Mutating a minibinder against a PucR family transcriptional regulator

The target, a PucR family regulator from Tractidigestivibacter sp., possibly a single domain of it: MVRGYEDMIPHLMLYAMRDTPAARSATSALFSGIERYDESHGTDLMGMLRVYLQENANVSATAARLYMHRNTLTYRLKKVEELAPIDLSSADGRFKAMMGLYLLDLGNHREA

The starting binder, 74 residues long: DRRRRVADEVREIAIEMAIEDPERAIRFLRKLIDFFSIVDGEAAEEMAELLESMIDEIEDYEDEVEEIIDELDQ

The site is mostly helical. Binder helix 1 lies against the target's Leu12, Met13, Ala16 and Met17. Helix 2 crosses target Pro10, Ala26, Leu30 and the stretch from Asp92 to Leu103, and helix 3 reaches target Pro21 and Ala22. All structures and binding effects here are computed, and none is measured. Each variant mutates the parent, the best binder so far, and is compared with it.

What does A14D + L29T, in helices 1 and 2, do to the starting design?

Result: The variant is less likely to bind, by the model. Asp14 presses closer to target Met13 than alanine does, while Thr29 keeps only a trace of leucine's contact with it. Both bring polar atoms to a greasy side chain, probably a poor match. The parent stays.

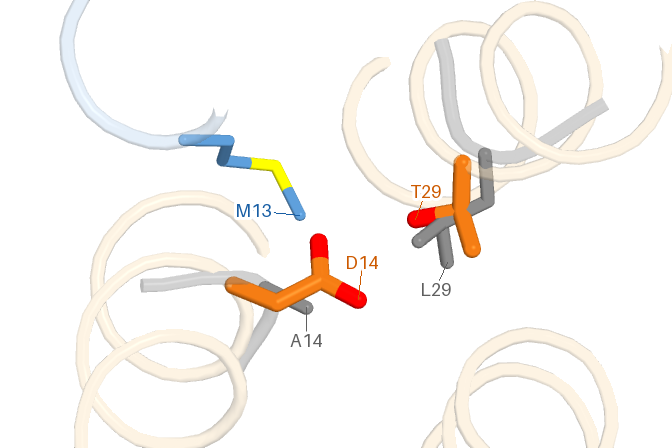
A14D + L29T beside target Met13, with old side chains gray, new ones orange and target residues blue. Only one of the repeated predictions is pictured each time, with dashes for its possible hydrogen bonds; only those that persist from model to model count as bonds in the text.

How does D34Y + F35S, in helix 2, fare?

Result: The model finds it far less likely to bind and cannot place it reliably. In the parent, Asp34 forms a salt bridge with target Lys96, and Phe35 nestles among target Ala26, Leu30, Lys96, Met99, Gly100 and Leu103. Tyrosine lacks the charge and serine is too small for the pocket, so either could be responsible.

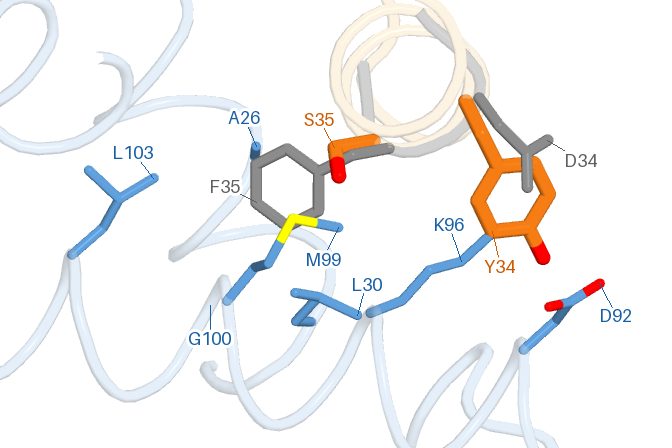
D34Y + F35S laid onto the parent's pose, with target Leu30, Lys96, Met99 and Leu103.

What follows from I13Y + A43F, in helices 1 and 3?

Result: Binding becomes much less likely, by the model, and the pose is uncertain. The parent's Ile13 rests on target Leu12 and Met13, and its Ala43 on target Pro21 and Ala22. An aromatic ring may be too bulky for either spot. Neither mutation is kept.

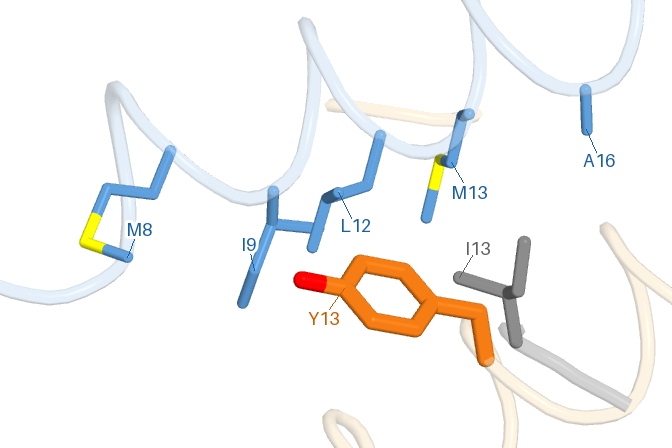
I13Y among target Ile9, Leu12, Met13 and Ala16.

What about M17L + K31R, in helices 1 and 2?

Result: This variant is more likely to bind, by the model, and becomes the parent. Leu17 gives up methionine's contact with target Met13. Arg31 stays against target Phe95 but lacks lysine's salt bridge to target Asp92. Binder Phe28 picks up target Ile9, while helix 3 loses some packing. These contacts do not explain the gain.

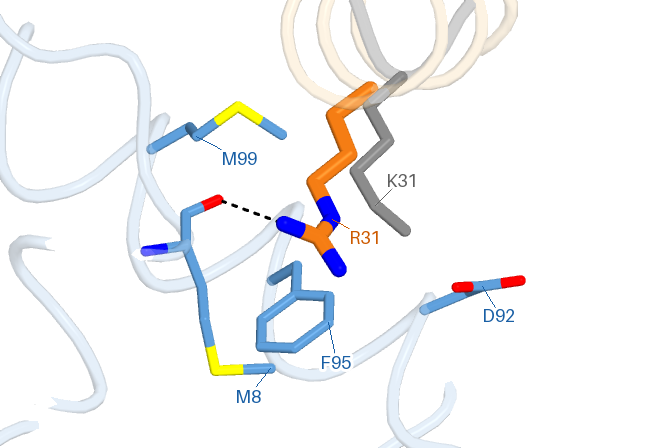
K31R near target Asp92, Phe95 and Met99.

What happens with I13L + E16L, both in helix 1?

Result: By the model, binding is more likely, and both mutations carry forward. Leu13 keeps isoleucine's contacts with target Leu12 and Met13 and adds target Ile9. Leu16 grazes target Tyr5 and Ile9, where glutamate has no lasting contact. Binder Arg31 now pairs with target Asp92, although binder Leu32 loses some packing and Glu20 nears the like-charged target Glu6. Better hydrophobic coverage around target Ile9 is a plausible benefit.

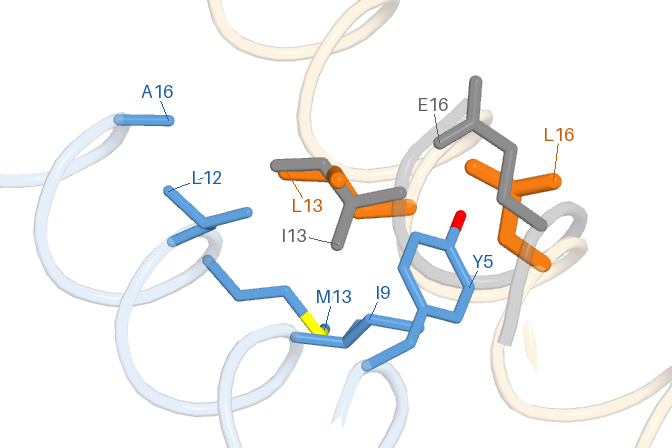
I13L + E16L facing target Tyr5, Ile9, Leu12 and Met13.

How does helix 2 respond to F28L + F35E?

Result: The variant is far less likely to bind, by the model, which offers no dependable pose. The parent's Phe28 covers target Pro10, Met13 and Phe95, and leucine is smaller. Glu35 would put a charge in the largely nonpolar pocket that phenylalanine fills. That seems the greater cost, but the pair leaves it unproven.

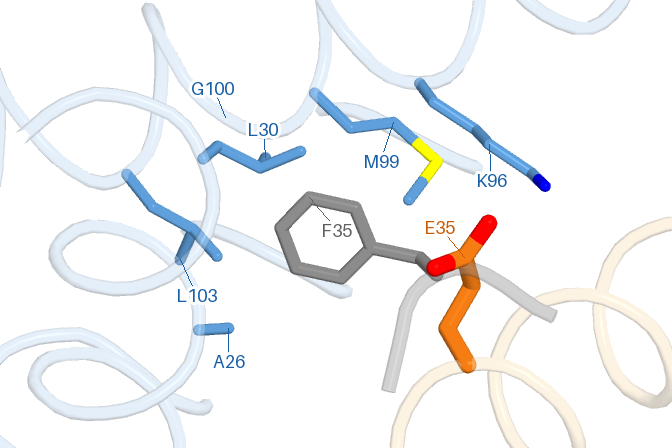
F35E among target Ala26, Leu30, Lys96, Met99 and Leu103.

What does F28W do alone?

Result: The model rates it about as likely to bind as the parent. Trp28 keeps phenylalanine's contacts and extends to target Leu14 and Met99, while binder Val10 loses target Met17. The patch apparently accepts a larger ring without rewarding it, so Phe28 stays.

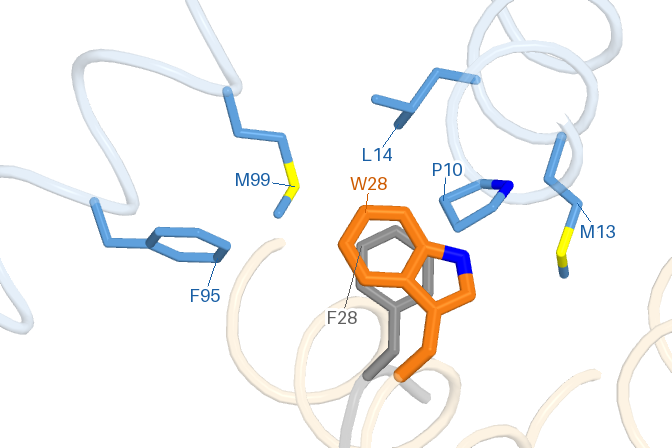
F28W against target Pro10, Met13, Leu14, Phe95 and Met99.

And R24Y, early in helix 2?

Result: The modelled chance of binding hardly moves. Arg24 makes a hydrogen bond to the backbone of target Glu6 and a salt bridge with target Asp7, whereas Tyr24 leans on target Pro10. The packing may offset the lost polar bonds, or those bonds may be worth little. The parent keeps its arginine.

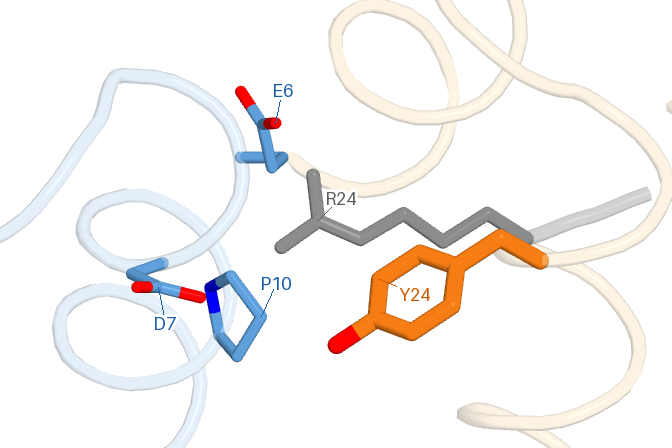
R24Y near target Glu6, Asp7 and Pro10.

What comes of L16M + F28K, in helices 1 and 2?

Result: It is much less likely to bind, by the model, and its placement is unreliable. Methionine is a mild substitute for Leu16, which only brushes target Tyr5 and Ile9. Lys28 is the likelier cause, since it replaces a ring with a charge on the hydrophobic patch around target Met13 and Phe95.

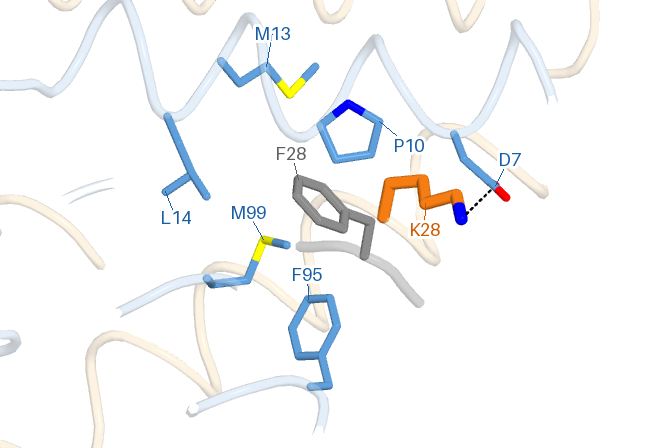
F28K beside target Pro10, Met13 and Phe95.

What is the effect of F35Y, in helix 2?

Result: Binding is more likely, by the model, and this variant becomes the parent. Tyr35 retains all of phenylalanine's pocket contacts and adds a hydrogen bond to target Thr27. Nearby, target Ala26 trades contact with binder Phe36 for Val39. The ring probably preserves the fit while the hydroxyl finds a partner, a combination that neither serine nor glutamate offers.

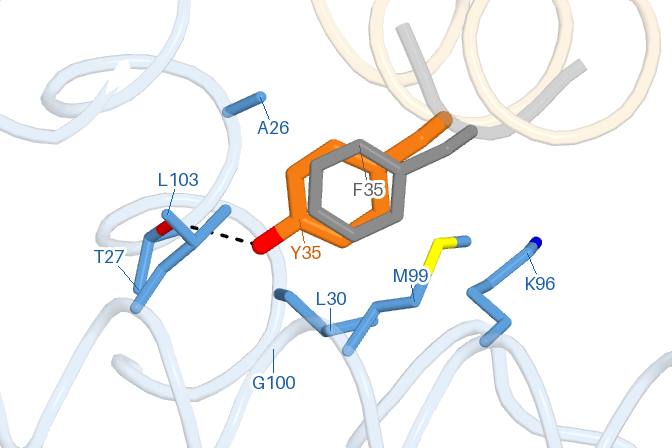
F35Y with target Ala26, Thr27, Leu30, Met99 and Leu103.

How does D34P + V39A, in helix 2 and the following loop, compare?

Result: By the model, this variant is far less likely to bind. Pro34 loses aspartate's salt bridge to target Lys96, and Ala39 keeps target Ser25 but, unlike valine, misses Ala26. Proline also lacks the backbone NH that a helix uses, so it may distort the segment carrying binder Tyr35. Both mutations are dropped.

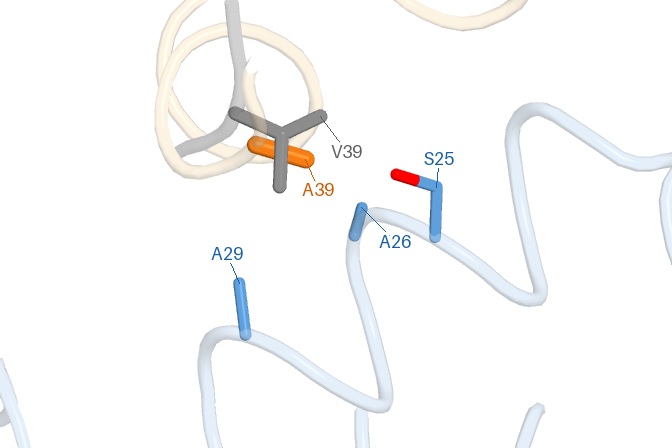
V39A beside target Ser25, Ala26 and Ala29.

What does A43I + A44L do in helix 3?

Result: The modelled likelihood of binding falls sharply, and no trustworthy pose emerges. In the parent, Ala43 sits against target Pro21 and Ala22, and Ala44 just reaches the latter. Larger side chains may push the helices apart, which would also fit the earlier variant containing A43F.

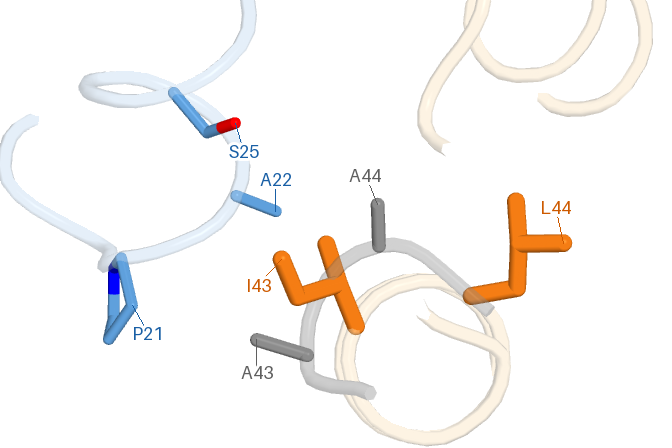
A43I + A44L facing target Pro21, Ala22 and Ser25.

What about D21N + F36V, in the first loop and helix 2?

Result: The pair is far less likely to bind, by the model, with its position left in doubt. The parent's Asp21 has no persistent target contact, but its Phe36 lies across target Met17, Ala22 and Ala23. Valine is probably too short to cover that surface, and it favors helices less.

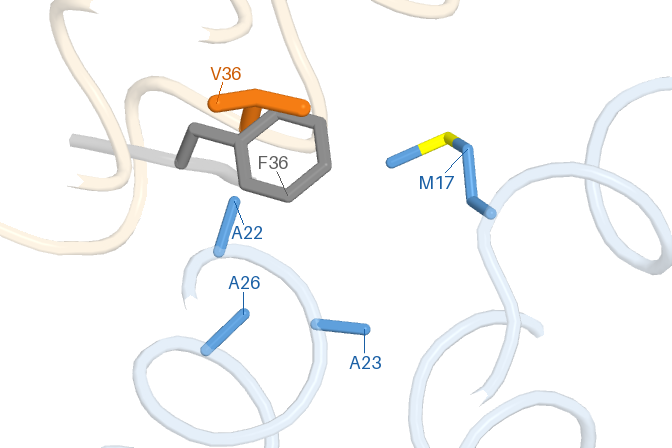
F36V near target Met17, Ala22, Ala23 and Ala26.

What does D21N do by itself?

Result: The model sees about the same chance of binding, and the parent stands. Neither aspartate nor asparagine engages the target steadily from this loop. That points to F36V as the source of the previous loss.

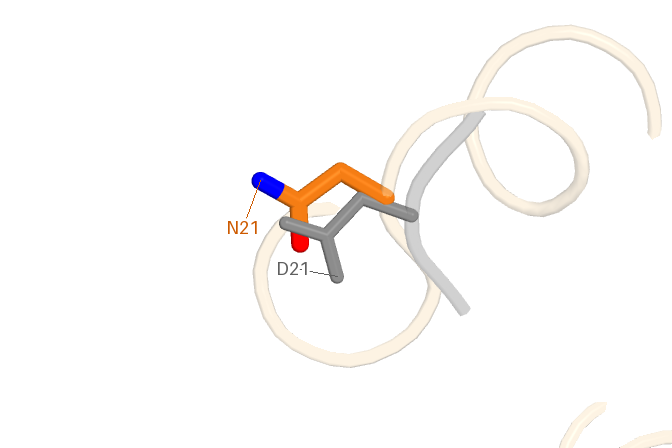
D21N, with no target residue close enough to draw.

How does R2Q + I38L, in helices 1 and 2, turn out?

Result: It is about as likely to bind as the parent, by the model, and is not adopted. Binder position 2 makes no regular target contact either way. Ile38 touches target Ala29 and Leu30, while Leu38 touches target Ala26, Leu30 and Pro85. One aliphatic side chain seems to serve as well as the other.

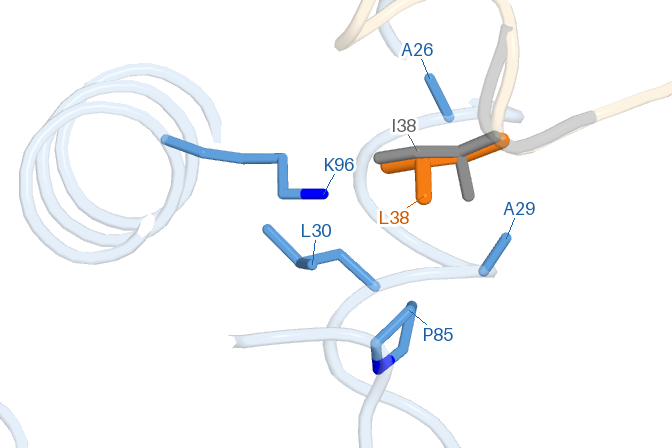
I38L among target Ala26, Ala29, Leu30 and Pro85.

What happens with R31G + I38L, both in helix 2?

Result: This variant is less likely to bind, by the model. Leu38 makes the same contacts as in the previous variant, so suspicion falls on Gly31. It gives up arginine's salt bridge to target Asp92 and packing on Phe95, and only skims target Met99. Glycine may also loosen the helix. The parent stays.

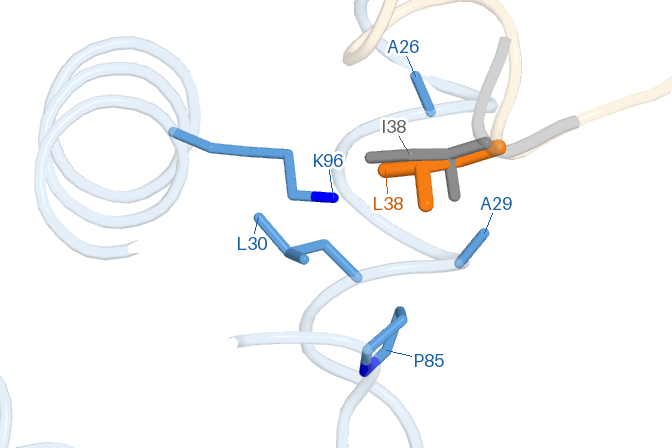
I38L with target Ala26, Leu30, Pro85 and Lys96.

The best design carries I13L + E16L + M17L + K31R + F35Y. By the model, it is far more likely to bind than the starting design, and its interface is predicted with confidence.

Its sequence: DRRRRVADEVRELAILLAIEDPERAIRFLRRLIDYFSIVDGEAAEEMAELLESMIDEIEDYEDEVEEIIDELDQ

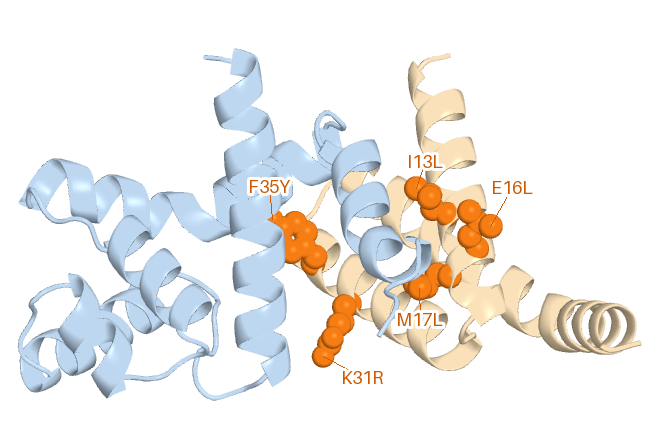
The whole final complex, with the target pale blue, the binder pale orange and the mutated side chains as orange spheres.

The predictions favor a binder whose helix 2 presents aromatic rings to this target. Position 35 does best with tyrosine, filling the pocket around target Leu30, Met99 and Leu103 and hydrogen bonding to Thr27. Position 28 takes phenylalanine or tryptophan over target Pro10, Met13 and Phe95, and position 36 appears to need its ring against target Met17, Ala22 and Ala23.

Around these, the predictions favor leucines at binder positions 13, 16 and 17 near target Ile9, although their separate contributions are unknown. Position 38 accepts isoleucine or leucine. Binder Arg31 and Asp34, opposite target Asp92 and Lys96, look worth keeping, while positions 2, 21 and 24 tolerate the substitutions tried.

The changes to avoid, mostly inferred from paired mutations, are small or charged side chains in place of the rings, polar groups against target Met13, bulk at binder positions 43 and 44, and proline or glycine within helix 2.